# Reading an antibody interface on an RNA-binding protein

The surface covered by this antibody Fv is a patch of β-strands and neighbouring loops on an RNA-binding protein from the TACK group of archaea. The strands are largely hydrophobic, while the loops include acidic side chains.

Target: MFYVAPVEVLETVKVVAVTSQGCIAETLDGHAVNIGSCDAEPGDFISALVDQKVKERAELMNPTN

Starting Fv: VH: DVQLQESGPGLVKPSQSLSLTCTVTGYSITRSSVWNWIRQFPGNELEWMGYIYYNGVTNYNPSLKSRISITRDTSKNQFFLQLNPVTTEDTATYYCARNSDNNGGFAYWGQGTLVTVSA VL: DIKMTQSPSLMSASPGEKVTMTCSASSSIYEVYWYQQKPRSSPKPWIYLTSNLASGVPARFSGSGSGTSYSLTISSMEAEDAATYYCQQSYGGLFTFGAGTKLEIK

Computed backbone of the complex, before any changes:
């Protein structure tokens, strides 16, 4: 393996906010992520690509589960 | 109104390539959402084959290995399925489908097109 | 790869009977989706995120479950409910359907 691309996984996420920087959503396992452009409103659930490295960093910073 | 319509040959010979087109009206395939191919076998089992995301990123069912390719022509608002090579076990009704913007499920389906793989 | 097992594959119910069908995942997942399909039609969204009814679905339908075990229930069978029901999961970015439960009216 000579390089690794970011891993993106399609997940069902809940849109929390729609901002000029993209839609902010919460994954079903509890991570907040920016999913980019969306045609949804806060409270909607959509399928979106979620960068797994963002989730891995959030998990490492979570004090307890 | 979002509408999806499958088109392509209904008969393909084994070892050849299956090519299908999904024509989308009422919504741009580059604006949002997930654009899928799903097939239904003669025994009524459903299999998700893969998608092309609105930004062009693709993902495929591992069971289809390197036989599948999904591409698009954004100027025609179409996305495509290539499956190569095919066997008689690829005989199925092929659907294109779009995910919902408010619940995440497969909300919009084409009417389906039957593809028979036969010598 | 997560396998979805639906049970039973075929069942019948008389009008007014309670119907329950199940969907089991080979490993823990967060949510399932249910689709209704009638002959000569594409599948229709029916229940999303385990327990929420899609638009236009009668209130006699409900969904429940967590982990590896999920169910769809019809509190009182109606003739129009005769159809095949599929469960589907999307954990890990892959979509997997169960083989379906065909529900017939007696």
């Amino acid at each position: 393996m000579f390089y690794v691309a970011p891993v993106e996984v399609l997940e069902t996420v809940k849109v929390v906010a729609v901002t000029s920087q993209g839609c902010i959503a919460e994954t079903l396992d509890g991570h907040a992520v920016n999913i980019g452009s969306c045609d949804a409103e806060p409270g909607d659930f959509i399928s979106a690509l979620v960068d797994q490295k963002v989730k891995e960093r959030a998990e490492l910073m979570n004090p307890t589960n | 109104d979002v509408q999806l319509q499958e088109s392509g040959p209904g008969l393909v010979k084994p070892s050849q390539s299956l090519s299908l087109t999904c024509t989308v009206t009422g919504y741009s395939i580059t604006r949002s959402s997930v654009w899928n191919w799903i097939r239904q076998f003669p025994g009524n089992e459903l299999e998700w084959m893969g998608y092309i995301y609105y930004n062009g990123v693709t993902n495929y069912n591992p069971s289809l290995k390197s036989r599948i390719s999904i591409t698009r022509d954004t100027s025609k608002n179409q996305f495509f399925l290539q499956l190569n090579p095919v066997t008689t076990e690829d005989t199925a009704t092929y659907y294109c489908a779009r995910n919902s913007d408010n619940n995440g499920g497969f909300a919009y389906w084409g009417q389906g097109t039957l593809v028979t793989v036969s010598a | 790869d997560i396998k979805m097992t639906q049970s039973p594959s075929l069942m019948s119910a008389s009008p007014g009977e309670k119907v329950t069908m199940t969907c089991s995942a080979s490993s823990s997942i967060y949510e399932v989706y249910w689709y209704q399909q009638k002959p000569r039609s594409s599948p229709k969204p029916w229940i999303y995120l385990t327990s929420n009814l899609a638009s236009g679905v009668p209130a006699r339908f409900s969904g429940s479950g967590s982990g590896t075990s999920y169910s769809l229930t019809i509190s009182s069978m109606e003739a129009e409910d005769a159809a095949t029901y599929y469960c589907q999961q999307s954990y890990g970015g892959l979509f997997t359907f169960g083989a379906g439960t065909k529900l017939e009216i007696k």

All structures, and all verdicts on whether binding rises, falls or holds, come from computation rather than measurement. HC and LC mark the binder's heavy and light chains, each numbered sequentially; other residues belong to the target. Each mutant is compared with the parent sequence, the best design so far.

## 1. HC D101H and LC Y33W

This mutant is expected to be a stronger binder. In CDR-H3, HC Asp101 sits near the like-charged target Asp39, whereas histidine packs against it. In CDR-L1, LC Tyr33 hydrogen-bonds to target Thr12, and tryptophan offers packing instead. Relief of repulsion and a broader ring could each help, but their shares cannot be separated. Both substitutions enter the parent sequence.

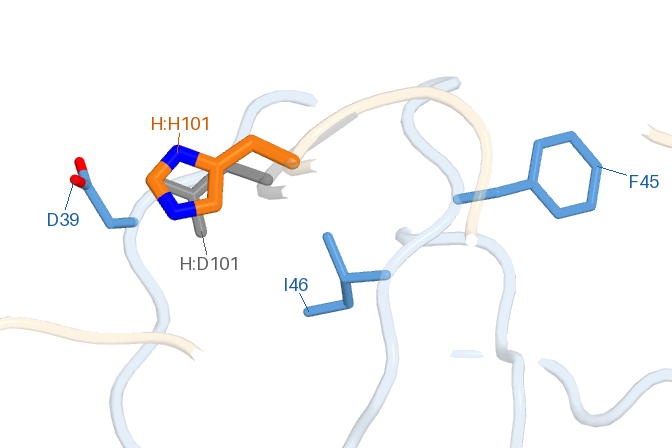
HC D101H beside target Asp39, Phe45 and Ile46, with the old side chain gray, the new one orange and target residues blue. The close-ups each come from a single predicted structure, whose polar contacts are dashed; some don't hold up in repeat predictions, and the text doesn't count them.

## 2. HC Y27R and HC G104D

The predicted effect is strongly negative. In the parent sequence, HC Tyr27 of CDR-H1 hydrogen-bonds to target Asp39, and HC Gly104 of CDR-H3 makes a backbone hydrogen bond with target Phe45. Arginine might seem a natural partner for Asp39, but the mutant cannot be placed reliably on the target, so its contacts are unknown. Neither substitution is kept.

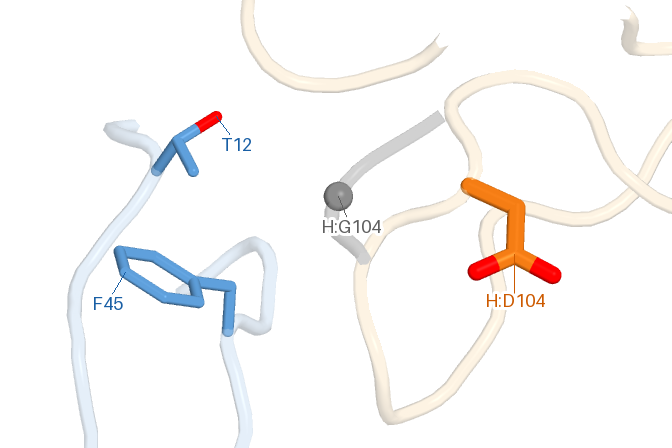
HC G104D near target Thr12 and Phe45, with the mutant superimposed on the earlier design's pose.

## 3. HC Y54F and LC L49Y

A weaker binder is expected. Without its hydroxyl, HC position 54 in CDR-H2 loses a hydrogen bond to the backbone of target Ser37 and only grazes that residue. LC Tyr49 in CDR-L2 retains leucine's packing on target Phe45 and also reaches Leu28. Either the lost bond or the bulkier ring could be responsible, and both substitutions are dropped.

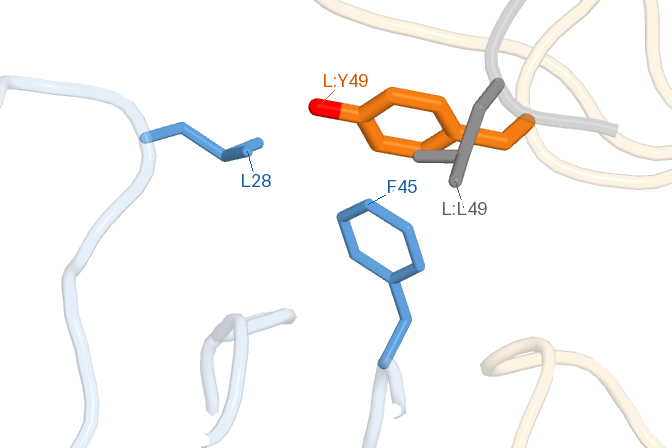
LC L49Y with target Leu28 and Phe45.

## 4. HC S100F and HC G104H

Here the predicted effect is negative. HC Phe100 packs against target Ile46, which serine only brushes, but HC His104 finds no stable partner. The backbone bonds from HC positions 102–104 to target Phe45 disappear, as does HC Asn102's packing on target Asp44. Added bulk probably displaces CDR-H3 from the strand, and the parent sequence stands.

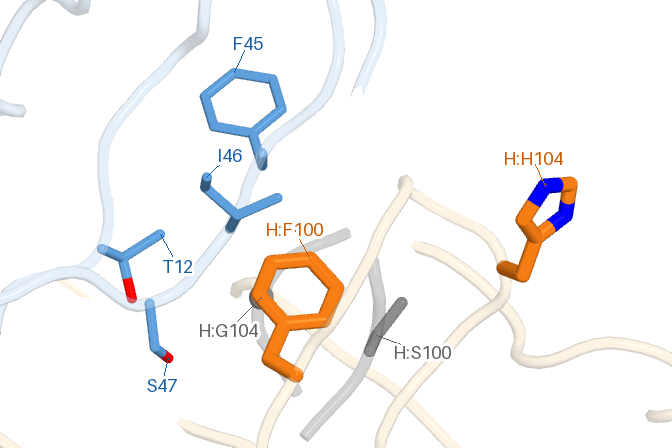
HC S100F and G104H among target Thr12, Phe45, Ile46 and Ser47.

## 5. HC N102Y and HC G104W

This pair is expected to give a much weaker binder. Both original residues bond to the backbone of target Phe45, and HC Asn102 also rests against target Asp44. With aromatic replacements, no trustworthy pose emerges. Large rings may not fit where the backbones approach so closely. Both are discarded.

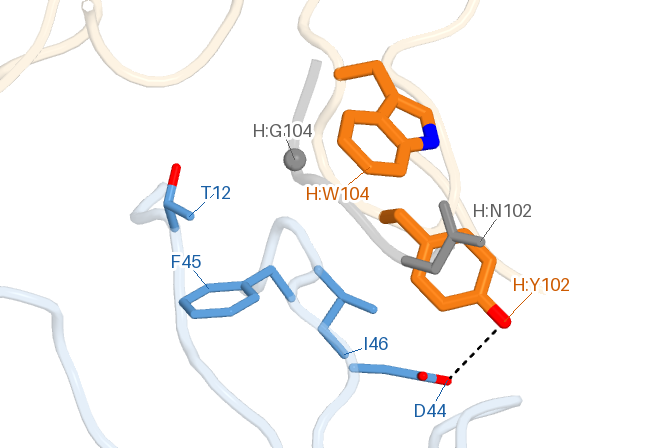
HC N102Y and G104W with target Thr12, Asp44, Phe45 and Ile46.

## 6. HC N102D

The predicted effect is neutral. Aspartate gives up the packing on target Asp44 but preserves the backbone bond to Phe45. Being nearly the same shape as asparagine, it presumably leaves the loop's path intact. The parent sequence is unchanged.

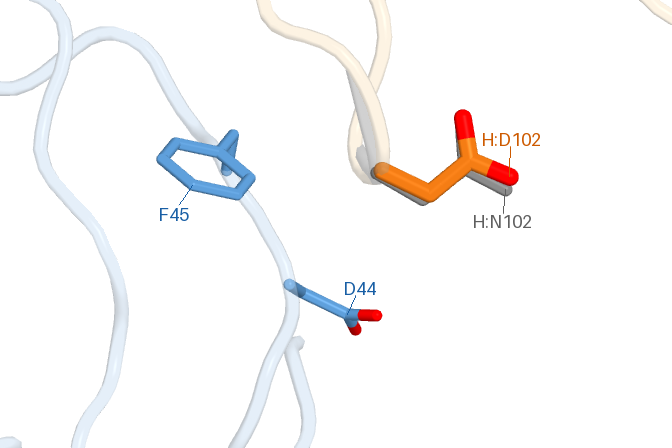
HC N102D next to target Asp44 and Phe45.

## 7. HC S32F and HC N102D

Together these have a positive predicted effect. HC Ser32 in CDR-H1 hardly reaches target Asp39, while phenylalanine packs against Cys38, Asp39, Ile46 and Ala48. HC Asp102 again keeps its backbone bond, although HC Tyr54 loses its bond to target Ser37. Since N102D alone is neutral, the gain probably comes from the ring covering a mostly nonpolar patch. Both substitutions are carried forward.

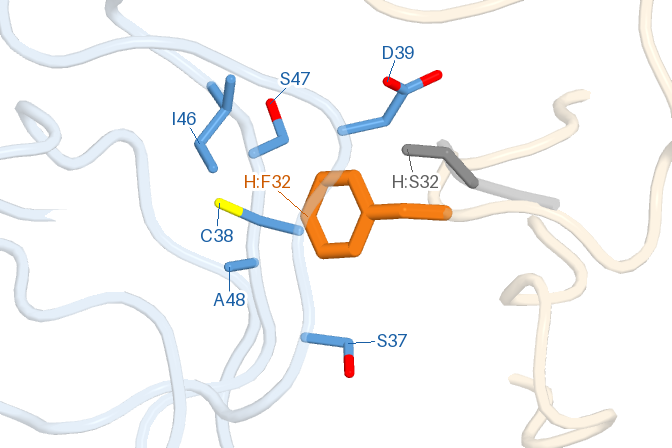
HC S32F with target Ser37, Cys38, Asp39, Ile46, Ser47 and Ala48.

## 8. HC Y53M and LC F95Y

The mutant is expected to be a far weaker binder. HC Tyr53 in CDR-H2 packs on target Leu10, Ala48 and Leu49 and hydrogen-bonds to the Leu49 backbone. Methionine retains only the leucine packing, and HC Val34 loses contact with target Ser47. LC position 95 in CDR-L3 touches target Leu10 with either ring. The visible losses point toward Y53M, without clearing F95Y. Neither is retained.

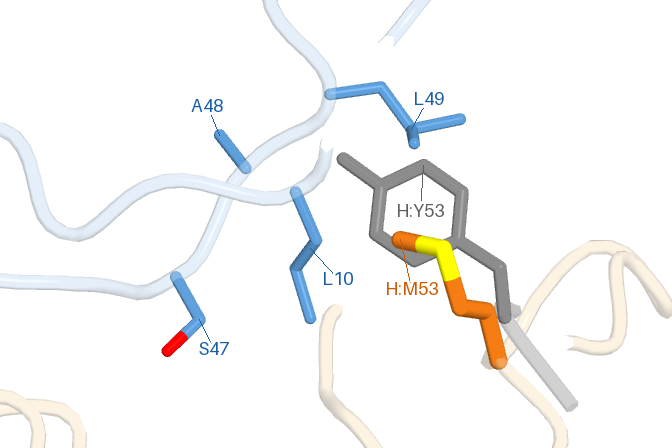
HC Y53M facing target Leu10, Ser47, Ala48 and Leu49.

## 9. HC Y53W

The predicted effect is sharply negative, and the binder's placement becomes uncertain. Tryptophan is aromatic and can donate a hydrogen bond, but its size and donor position differ from tyrosine's. It probably cannot reproduce the combined packing and bonding around target Leu49, so tyrosine stays.

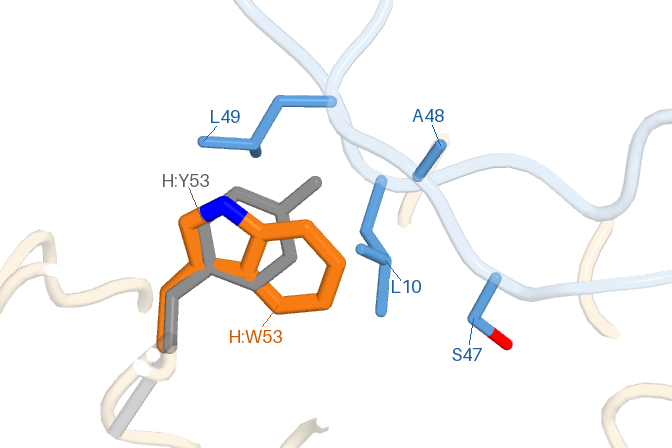
HC Y53W near target Leu10, Ser47, Ala48 and Leu49.

## 10. HC Y53F

A much weaker binder is expected, again without a dependable pose. Phenylalanine differs from tyrosine only by the hydroxyl, which suggests that the bond to the target Leu49 backbone is central. Methionine and tryptophan also lack that hydroxyl. The substitution is rejected.

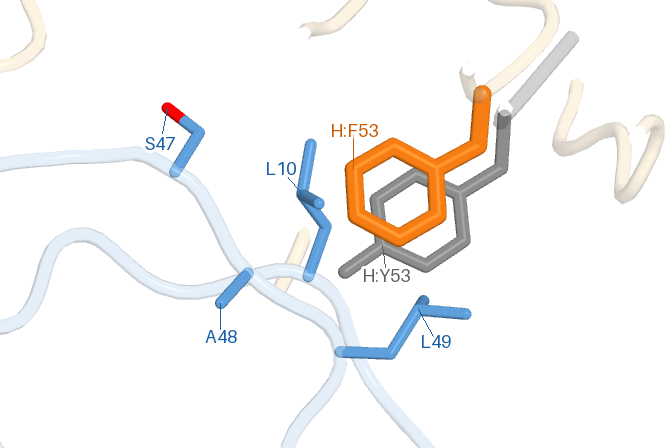
HC Y53F alongside target Leu10, Ser47, Ala48 and Leu49.

## 11. HC G104W

On its own, this substitution has a large negative predicted effect. The backbone bond to target Phe45 is lost, tryptophan makes no lasting contact, and HC Val34 leaves target Ser47. Mutants with aspartate, histidine or tryptophan here all fare worse, suggesting that the loop needs glycine's small size or backbone freedom. Glycine remains.

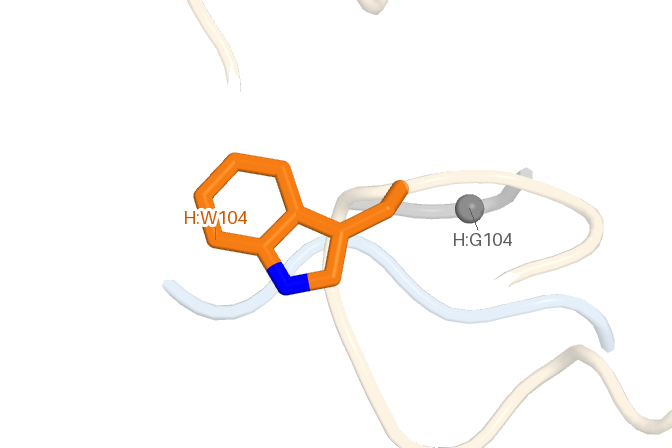
HC G104W, with the old binder superimposed on the new pose and no target residue near enough to draw.

## 12. LC G92K

Predicted binding is essentially unchanged. LC Gly92 in CDR-L3 skims target Val9, and lysine only skims Val9 and Leu10, while LC Glu31 loses its packing on target Leu28. This peripheral position appears to accept a long side chain without using it. Lysine is not adopted.

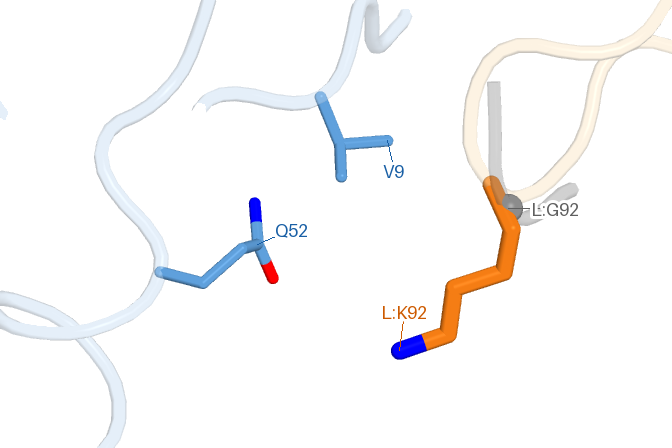
LC G92K near target Val9 and Gln52.

## 13. LC Y30S

This mutant is expected to be a stronger binder. LC Tyr30 in CDR-L1 packs on target Leu28 and Asp29, whereas serine has no persistent contact, and LC Glu31 also leaves Leu28. Elsewhere, HC Phe32 gains packing on target Ser37, LC Leu49 reaches target Leu28, and the HC Gly104 backbone bonds to target Ser47. Removing the ring may let the Fv settle better. Serine joins the parent sequence.

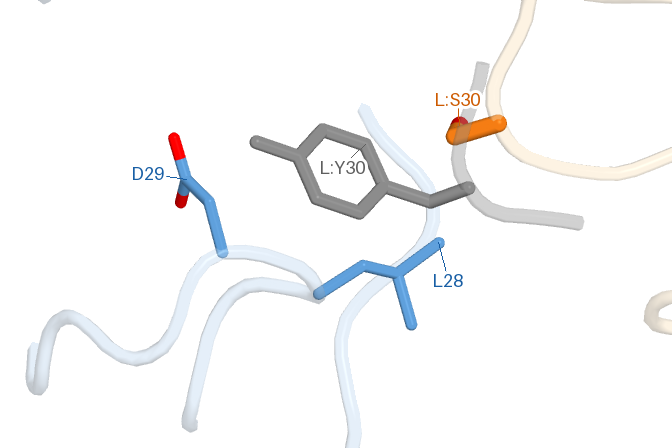
LC Y30S beside target Leu28 and Asp29.

## 14. HC N103L and LC L49F

The predicted effect is heavily negative. HC Leu103 loses asparagine's backbone bond to target Phe45 and scarcely touches it. LC Phe49 contacts target Leu28 and Phe45, just as leucine does. The HC Phe32 contact with target Ser37 and the HC Gly104 bond to target Ser47 also vanish. Either substitution could be disturbing CDR-H3's fit, and neither is kept.

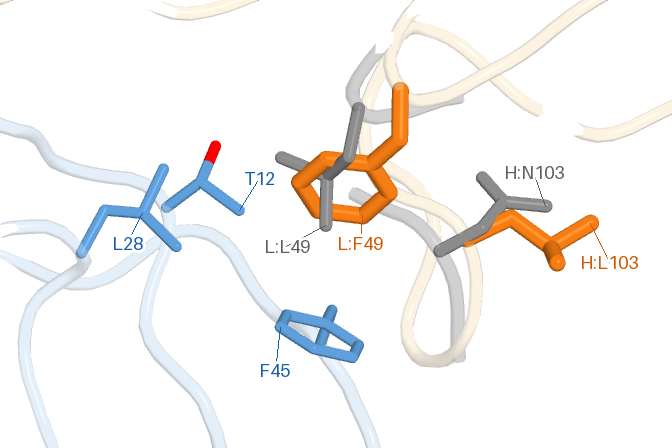
LC L49F and HC N103L with target Thr12, Leu28 and Phe45.

## 15. LC S90T

The mutant is expected to bind about as well as the parent sequence, which is retained. At this CDR-L3 position, serine and threonine both lie only marginally against target Leu10 and Thr12. HC Phe32 loses target Ser37 and HC Gly104 loses its bond to target Ser47 without evident cost, so these contacts are a doubtful explanation for the Y30S gain.

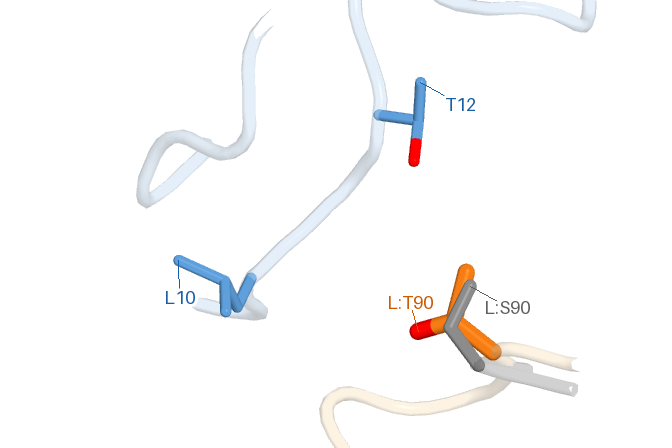
LC S90T near target Leu10 and Thr12.

## What this target wants from a binder

The best design is mutant 13, carrying HC S32F, D101H and N102D with LC Y30S and Y33W. It is expected to be a far stronger binder than the starting Fv, although its modelled interface is only moderately certain.

Final Fv: VH: DVQLQESGPGLVKPSQSLSLTCTVTGYSITRFSVWNWIRQFPGNELEWMGYIYYNGVTNYNPSLKSRISITRDTSKNQFFLQLNPVTTEDTATYYCARNSHDNGGFAYWGQGTLVTVSA VL: DIKMTQSPSLMSASPGEKVTMTCSASSSISEVWWYQQKPRSSPKPWIYLTSNLASGVPARFSGSGSGTSYSLTISSMEAEDAATYYCQQSYGGLFTFGAGTKLEIK

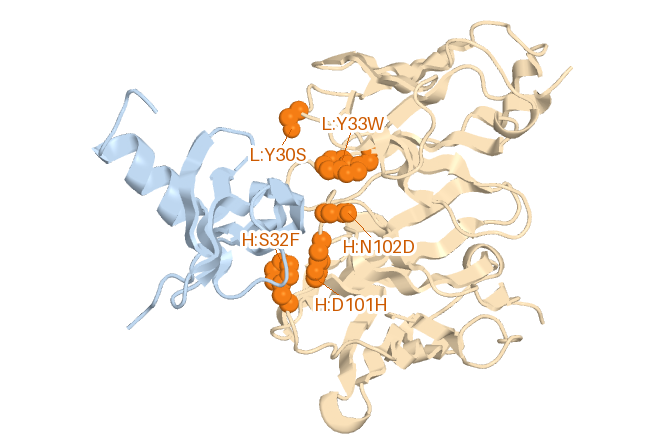
The final complex, with the target pale blue, the binder pale orange and side chains that differ from the start as orange spheres.

The predictions favor tyrosine at HC 53, where it covers target Leu10, Ala48 and Leu49 and bonds to the Leu49 backbone. They also favor a CDR-H3 backbone lying against target Phe45, with asparagine or aspartate at HC 102, asparagine retained at 103 and glycine at 104.

Around these anchors, they favor an aromatic ring at HC 32 over target Cys38, Ile46 and Ala48, and a small side chain at LC 30. Target Asp39 is met by HC Tyr27, HC Arg31 and HC His101, the last now bonding to its backbone. That histidine and LC Trp33, over target Thr12, are supported only as a pair.

The predictions argue against replacing HC Tyr53, even conservatively, or adding bulk at HC 104. Aromatics at LC 49 and an acid facing target Asp39 are also suspect, though neither is tested alone.